Interviewer: The target is an excisionase-family DNA binding domain-containing protein from Actinoplanes: MLCMTQVPPQETASKPELLTAKEAGEALGGVSDETVNRWARDGRIACITLPSGQRRFRREVIDAILAGNTAA

The starting antibody Fv, numbered sequentially along each chain, is: VH: QVQLVQSGAEVKKPGSSVKVSCKTSGGTISNMYINWVRQAPGQGPEWMGRVLLGYGEANYAQKFQGRITITADKSTSTAYMELSSLTSEDTAIYYCARLPGGLFGYGFDYWGQGTLVTVSS VL: QSVLTQPPSASGTPGQRVTISCSGSSSNIGSSEVNWYQHLPGTAPKLLMSSNNIRASGVPARFSGSKSGTSASLAISGLRSEDEADYYCASFDDSLDSWVFGGGTKLTVL

Folding the sequences together gives this model.
């Protein structure tokens, strides 16, 4: 019986440039996708609207919000 | 300190186009929308559209679809609004205004000084 | 014709309390927050209230806001002559995918 050799962690894929509303909400500390979409609709969070009507969020936008928002 | 400075007043003929600039200073541009709002005499303000200054993506009010173009030049932190096929009903003061990014600071907190556009008919 | 409805004028004497109403619909005030702007002629508009009832920086406590259903209200207590201005409500409309404004209320301090 072979001892199980633990496979090294796979090289992680680079962070996606575009997040879904659900992924953005998770990154913001557990905010629902409904709330993220409401904030995006109002312009509180910058987003891209795809032809389907779905929203995408750039990671750097989310990271800037987490770092304490835009400079005054 | 955030500051928005607009281009000067213009007099235009019906059927022509106008392009108004809005130069920003201060603030982080990655999550900043520059919004365009106009106000005609005796009327309330009217939102025209916005552009994400750092990326150039724009959204337009349905009323102006087809004759408005809003762009950004992030190297100069300047937004532009171009309105074509002008009529006398487009005579108004055109404002740019910032909507800051983030979960705090909601609303148009900084405004340009306004650009009067007169369309003579 | 503004999407949000405001009385075209309001008035009061110094020291009084005045309110300015703003009426909308389920697609704007009913589903989003309300901002208020003060506009002195010859100047740019100034953000007065955000998120229904949050005063912008530097705005005196005598300004207050509220929202109920599809309507909002701005109240000014202890009215002063410097409060004479135009006042606009604003909200985001999810049917129009646009910011919408009231027609404005010209406040006169008698």
């Amino acid at each position: 019986m072979l001892c199980m050799t633990q496979v090294p962690p796979q090289e992680t894929a680079s962070k996606p440039e575009l997040l879904t509303a659900k992924e953005a909400g998770e990154a913001l500390g557990g905010v629902s996708d409904e709330t993220v979409n409401r904030w995006a609709r109002d312009g509180r969070i910058a987003c891209i609207t795809l032809p389907s009507g779905q929203r995408r969020f750039r990671r750097e936008v989310i990271d800037a919000i987490l770092a304490g928002n835009t400079a005054a | 300190q955030v500051q928005l400075v607009q281009s000067g007043a213009e007099v235009k003929k019906p059927g022509s186009s106008v392009k108004v600039s809005c130069k920003t200073s201060g603030g982080t541009i990655s999550n900043m929308y520059i919004n365009w709002v106009r106000q005609a005499p005796g009327q309330g303000p009217e939102w025209m559209g916005r552009v994400l200054l750092g990326y150039g993506e724009a959204n337009y009010a349905q009323k102006f679809q087809g004759r408005i173009t809003i762009t950004a030049d992030k190297s100069t932190s300047t937004a532009y609004m171009e309105l074509s096929s002008l009529t006398s009903e487009d005579t108004a003061i055109y404002y740019c205004a910032r909507l800051p990014g983030g979960l705090f600071g909601y609303g148009f907190d900084y405004w340009g000084q306004g650009t009067l556009v007169t369309v003579s008919s | 014709q503004s999407v949000l409805t405001q009385p075209p004028s309001a008035s009061g004497t110094p020291g009084q309390r005045v309110t300015i109403s703003c009426s909308g619909s389920s697609s704007n005030i009913g589903s989003s927050e309300v901002n208020w702007y003060q506009h002195l002629p010859g100047t740019a508009p100034k953000l007065l209230m955000s998120s229904n009832n949050i005063r912008a920086s530097g705005v005196p406590a005598r300004f207050s806001g509220s929202k109920s259903g599809t309507s909002a209200s701005l109240a000014i207590s202890g009215l002063r002559s410097e409060d004479e201005a135009d006042y606009y409500c604003a909200s985001f409309d999810d049917s129009l995918d646009s910011w919408v404004f009231g027609g404005g209320t010209k406040l006169t301090v008698l």

Designer: All structures and effects on binding here are computed, and none has been tested experimentally.

Interviewer: If heavy-chain Y55E/light-chain S31R were adopted, would the pair be worth keeping?

Designer: No, predicted binding declines. Heavy-chain Tyr55 in CDR-H2 rests against target Arg58 and hydrogen-bonds to Glu60, while light-chain Ser31 in CDR-L1 only grazes target Arg38 and Arg41. The variant cannot be placed reliably. Each mutation brings like charges together, so either could be responsible.

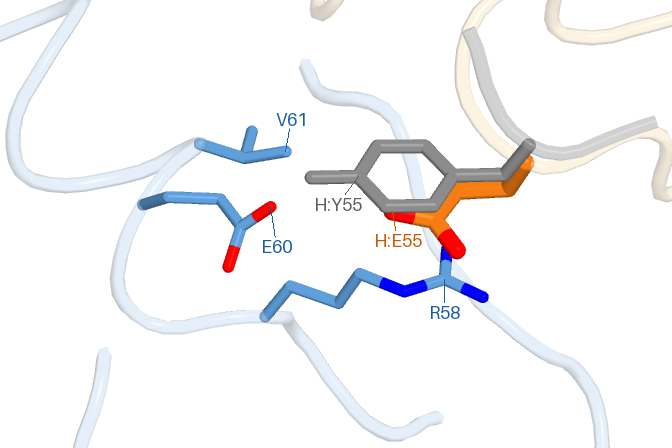
Heavy-chain Y55E is overlaid on the earlier pose, with the old side chain gray, the new one orange, and target Arg58, Glu60 and Val61 blue. Dashes in these pictures mark polar contacts in a single prediction; the text counts only contacts that most of the models share.

Interviewer: Is heavy-chain Y33F favourable or unfavourable for binding?

Designer: Unfavourable, in the prediction. Tyr33 in CDR-H1 lies against the target loop at Gly43 and Ala46. Phenylalanine removes only the hydroxyl, yet the binding arrangement becomes uncertain. The contacts don't explain why.

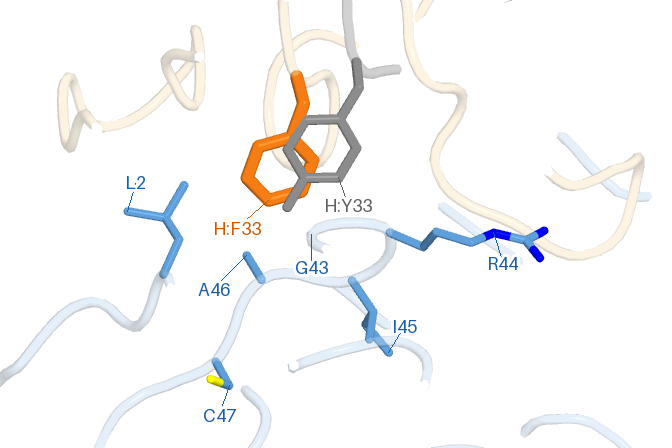
Heavy-chain Y33F is shown with the target loop from Gly43 to Cys47.

Interviewer: Does the heavy-chain Y55Q variant lose affinity for the target?

Designer: Yes, a loss is predicted, so the starting design stays. Glutamine could in principle still hydrogen-bond to target Glu60, but it has no flat ring to lay against Arg58. That may be what matters, though there is no dependable model of its contacts.

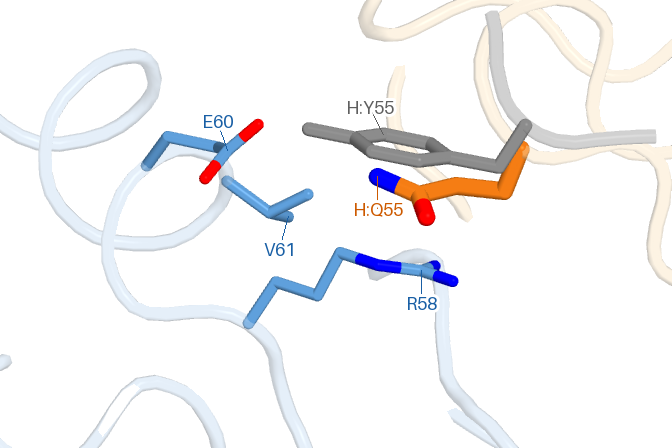
Heavy-chain Y55Q is overlaid on the earlier pose beside target Arg58, Glu60 and Val61.

Interviewer: How would you categorise heavy-chain L99N: affinity-enhancing, affinity-reducing or neutral?

Designer: Strongly affinity-enhancing, as modelled, and it becomes the best design so far. This CDR-H3 position touches target Gly43 with either side chain. The additions come elsewhere: heavy-chain Arg50 hydrogen-bonds to the backbone of target Ala40, and light-chain Trp99 meets target Asp42. A small polar amide may suit the exposed backbone around Gly43 better than leucine, letting the adjoining target helix settle closer.

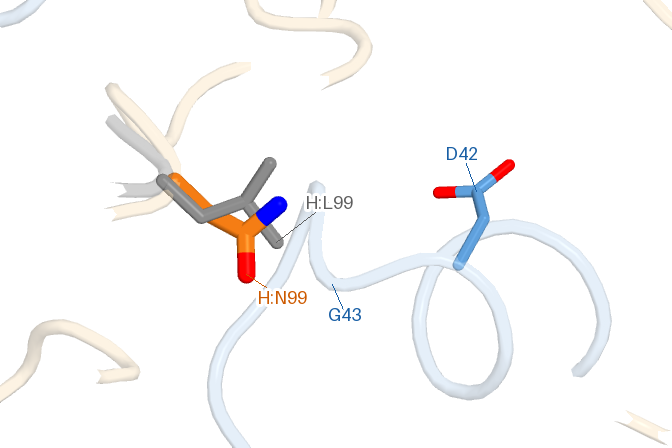
Heavy-chain L99N is shown beside target Asp42 and Gly43.

Interviewer: Rate heavy-chain N31F: does it help, hurt or do neither?

Designer: It helps predicted binding and is carried forward with L99N. Both side chains at this CDR-H1 position contact Val61 on a target helix. The partner is unchanged, but a nonpolar ring probably covers valine better than an amide does.

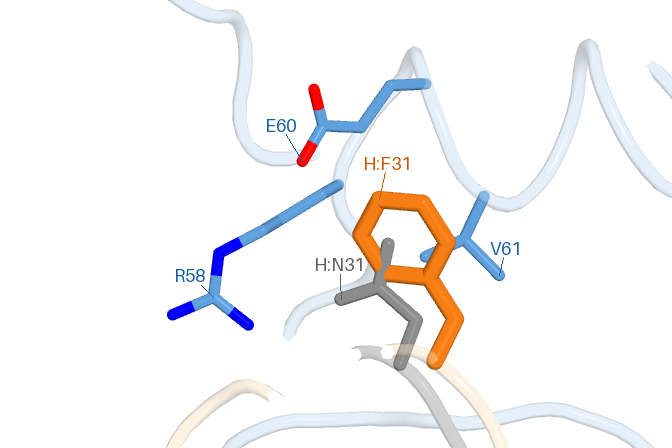
Heavy-chain N31F appears with target Arg58, Glu60 and Val61.

Interviewer: If we swap in heavy-chain L52F/P100G, does the binder hold on any differently?

Designer: Yes, its predicted hold is much weaker, so the pair is dropped. Leu52 in CDR-H2 sits against target Ala46, while Pro100 in CDR-H3 has no lasting target contact. The variant has no convincing placement. Added bulk or a looser loop could be at fault, and this step cannot separate them.

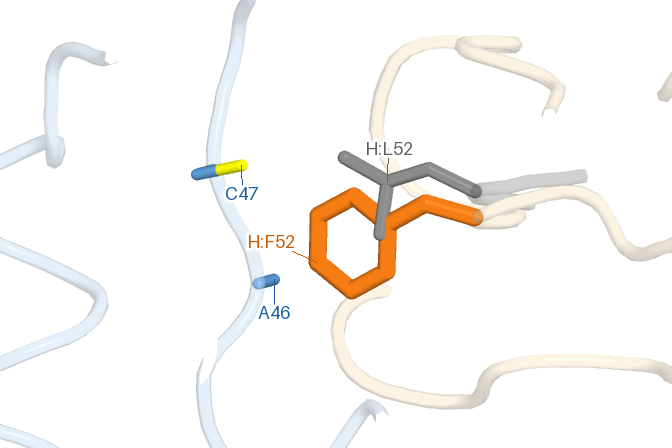
Heavy-chain L52F is overlaid on the earlier pose near target Ala46 and Cys47.

Interviewer: Would heavy-chain G101L be worth adopting?

Designer: No, computed binding declines against the best design so far. Gly101 in CDR-H3 has no steady partner, and leucine reaches target Ile65. That hydrophobic contact may be too little to repay the cost of fitting a large side chain into the loop.

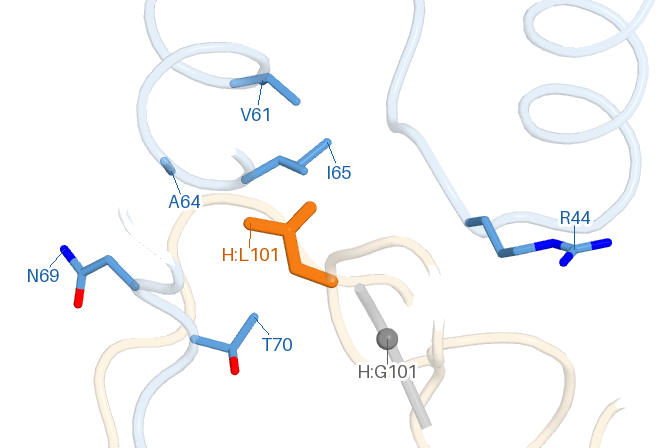
Heavy-chain G101L is shown among target Arg44, Val61, Ala64, Ile65 and Thr70.

Interviewer: Is heavy-chain L52F by itself favourable or unfavourable?

Designer: Highly unfavourable for predicted binding. Leucine's contact with target Ala46 gives way to an unresolved binding arrangement. I suspect the larger, more rigid ring is hard to accommodate in the interface as it stands.

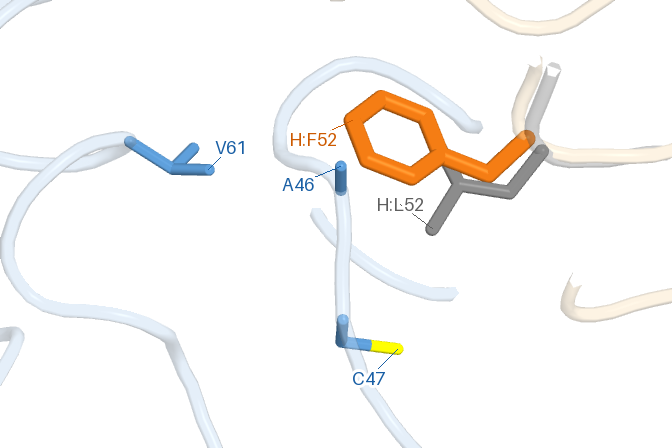
Heavy-chain L52F appears beside target Ala46, Cys47 and Val61.

Interviewer: Does heavy-chain P100G alone cost affinity?

Designer: Yes, the expected loss is large. Neither residue contacts the target steadily, but heavy-chain Glu57 loses its contact with target Ile48. Proline restricts the backbone and glycine frees it, so Pro100 may hold CDR-H3 in a useful shape. Either half of L52F/P100G is thus harmful alone.

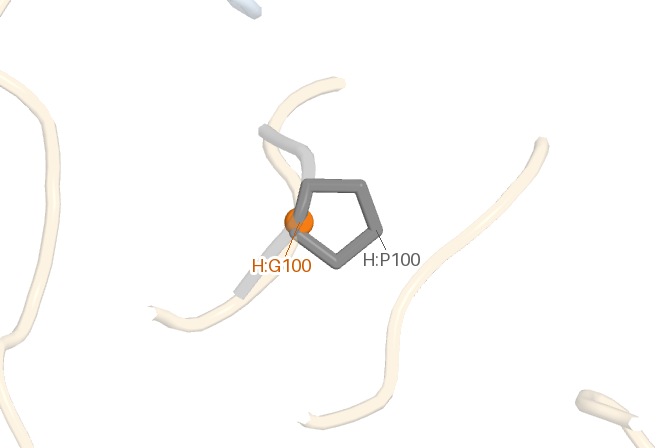
Heavy-chain P100G is shown with no target residue close enough to draw.

Interviewer: Which category fits heavy-chain Y55R: affinity-enhancing, affinity-reducing or neutral?

Designer: Sharply affinity-reducing, by prediction, so Tyr55 stays. Arginine might pair with target Glu60, but it would also put a positive charge beside Arg58, and no trustworthy pose emerges. Together with the glutamate and glutamine results, this suggests the site prefers a neutral ring that can also hydrogen-bond.

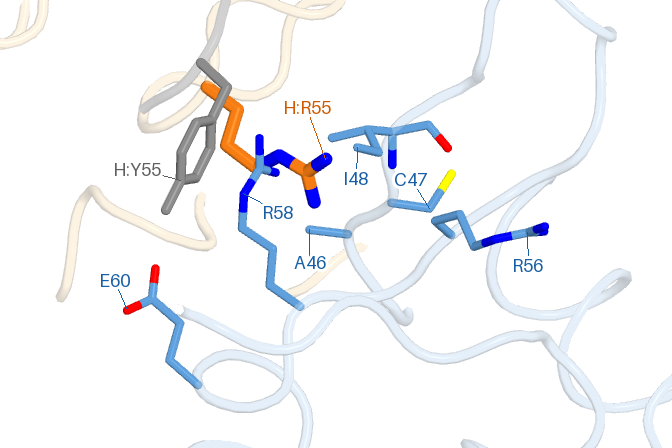
Heavy-chain Y55R is overlaid on the earlier pose near target Ile48, Arg56, Arg58 and Glu60.

Interviewer: How do you rate heavy-chain L52F/G101L: helpful, harmful or neutral?

Designer: Helpful for modelled binding, and both join L99N/N31F in the best design so far. Phe52 keeps the contact with target Ala46 and adds Val61. Leu101, which reaches only Ile65 as a single mutation, now nestles among target Arg44, Ile45, Ala46, Ile65 and Thr70, with a backbone hydrogen bond to Thr70.

Each mutation hurts alone, so the gain belongs to the combination. The two larger side chains may support a fit across the target's loop and helix that neither can stabilise separately.

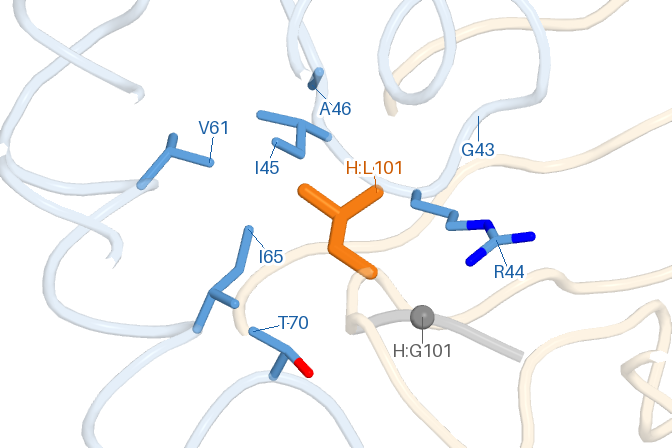
Heavy-chain G101L is shown among target Arg44, Ile45, Ala46, Val61, Ile65 and Thr70.

Interviewer: If we put heavy-chain P100G into this design, does its hold change?

Designer: Yes, it is predicted to hold far less well. Pro100 now rests on target Ala71, whereas glycine only brushes Gly43 and Thr70. The salt bridge from heavy-chain Glu57 to target Arg58 also disappears. Since proline matters with or without a direct contact, loop shape remains a plausible reason.

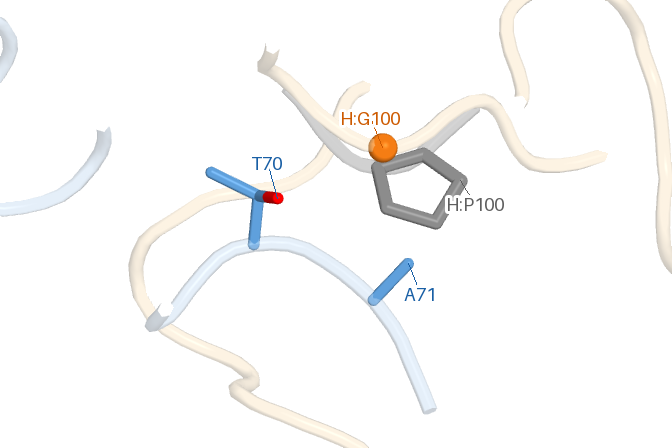
Heavy-chain P100G appears beside target Thr70 and Ala71.

Interviewer: If heavy-chain L101V were adopted, would it be worth keeping?

Designer: No, predicted binding falls steeply. Valine retains the backbone hydrogen bond to target Thr70, but of leucine's packing partners it keeps only Ile45. Heavy-chain Phe31 loses target Glu60, light-chain Phe92 loses target Asp42, and heavy-chain Glu57 loses its salt bridge. New hydrogen bonds, from that Glu57 to the target's Thr49 backbone and from light-chain Ser32 to target Arg41, don't compensate. Valine is probably too short to fill the site.

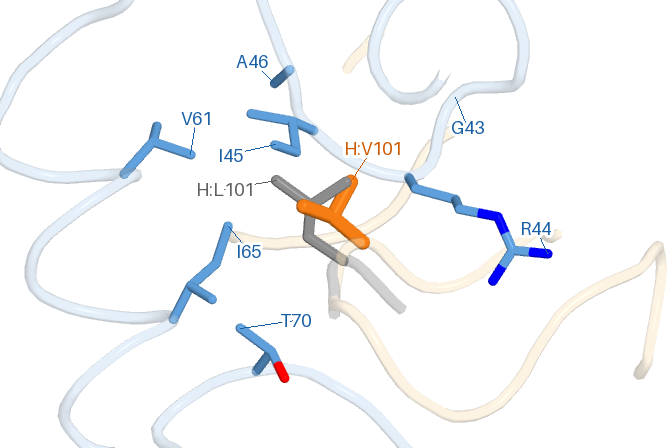
Heavy-chain L101V is shown with target Arg44, Ile45, Ala46, Ile65 and Thr70.

Interviewer: Is heavy-chain T28V/I29L favourable or unfavourable?

Designer: Unfavourable for computed binding, so neither is kept. In CDR-H1, Thr28 skims target Thr70, while valine finds no steady partner. Position 29 has none before or after. These contacts explain little, and the decline can't be assigned to either mutation.

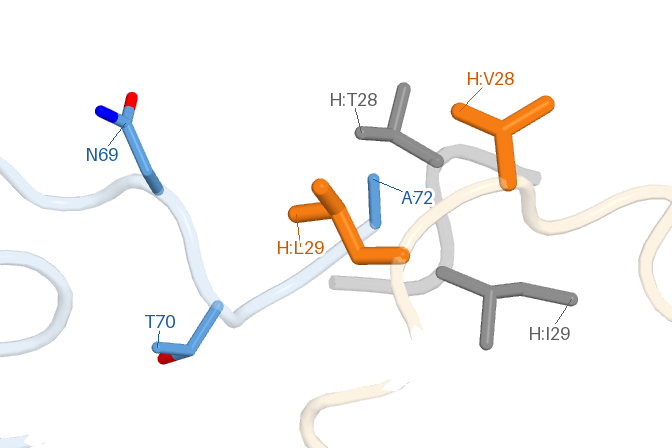
Heavy-chain T28V/I29L appears with target Asn69, Thr70 and Ala72.

Interviewer: Does the heavy-chain L103S variant lose affinity?

Designer: Yes, a great deal, according to the prediction. Leu103 in CDR-H3 lies on a hydrophobic patch formed by target Trp39, Ile45 and Ile65. Serine makes no lasting contact, presumably because it is too small and polar to cover that patch. Heavy-chain Asn99 gains packing against target Gly43, but that is not enough.

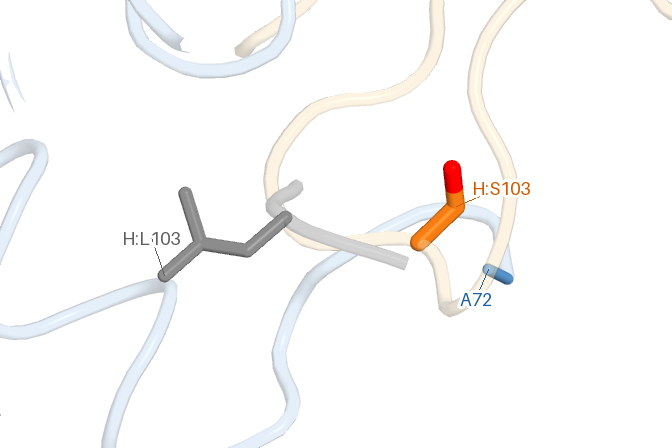
Heavy-chain L103S is shown near target Ala72, with the old binder overlaid on the new pose.

Interviewer: Would you class light-chain D94P as affinity-enhancing, affinity-reducing or neutral?

Designer: Strongly affinity-reducing, as computed. Asp94 in CDR-L3 forms a salt bridge with target Arg41, and the proline variant has no well-defined placement. Proline removes the negative charge and constrains the backbone, and either effect could contribute.

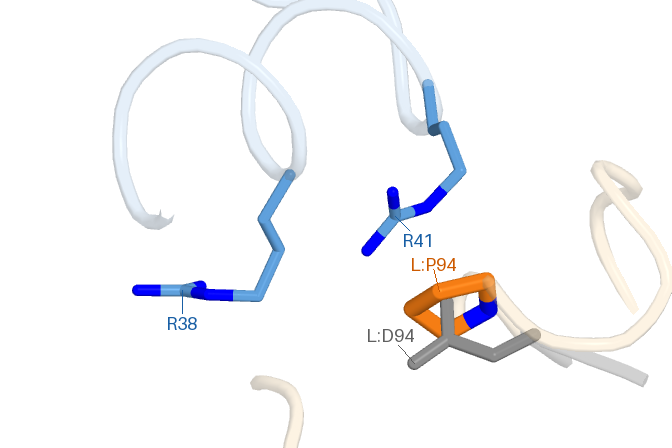
Light-chain D94P is overlaid on the earlier pose beside target Arg38 and Arg41.

Interviewer: Which design comes out best overall?

Designer: The one with heavy-chain N31F/L52F/L99N/G101L and an unchanged light chain. It is predicted to bind far better than the start, with moderate confidence in the modelled interface. Its sequence is: VH: QVQLVQSGAEVKKPGSSVKVSCKTSGGTISFMYINWVRQAPGQGPEWMGRVFLGYGEANYAQKFQGRITITADKSTSTAYMELSSLTSEDTAIYYCARNPLGLFGYGFDYWGQGTLVTVSS VL: QSVLTQPPSASGTPGQRVTISCSGSSSNIGSSEVNWYQHLPGTAPKLLMSSNNIRASGVPARFSGSKSGTSASLAISGLRSEDEADYYCASFDDSLDSWVFGGGTKLTVL

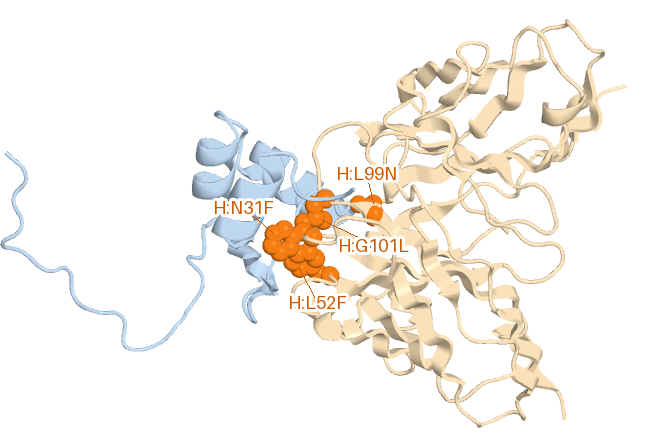
The whole final complex shows the target in pale blue, the binder in pale orange and the side chains that differ from the start as orange spheres.

Interviewer: What does this target want from a binder?

Designer: The predictions favour hydrophobic cover over target Trp39, Ile45, Ala46, Val61 and Ile65. On the heavy chain, that means Leu103, Phe31, and Phe52 together with Leu101. Pro100 appears to keep CDR-H3 in shape, and Tyr33 is preferred to phenylalanine against the target loop.

The exposed target backbone is matched by polar groups. In the final model, heavy-chain Asn99 hydrogen-bonds to target Gly43, heavy-chain Arg50 to target Ala40 and Arg41, and the heavy-chain Gly102 backbone to target Arg44.

The target's arginines meet acids: Arg41 pairs with light-chain Asp94, Arg44 with light-chain Glu33, and Arg58 with heavy-chain Glu57, though only Asp94 is probed by mutation. Aromatic rings cover charged side chains too, with heavy-chain Tyr55 spanning target Arg58 and Glu60, and heavy-chain Tyr106 and light-chain Phe92 and Trp99 around target Asp42.

The predictions argue against replacing heavy-chain Tyr55 with a charged or amide side chain, shortening either CDR-H3 leucine, putting glycine at heavy-chain position 100, or trading light-chain Asp94 for proline. They favour heavy-chain L52F and G101L only as a pair, so a mutation that hurts alone can still be worth trying with a partner.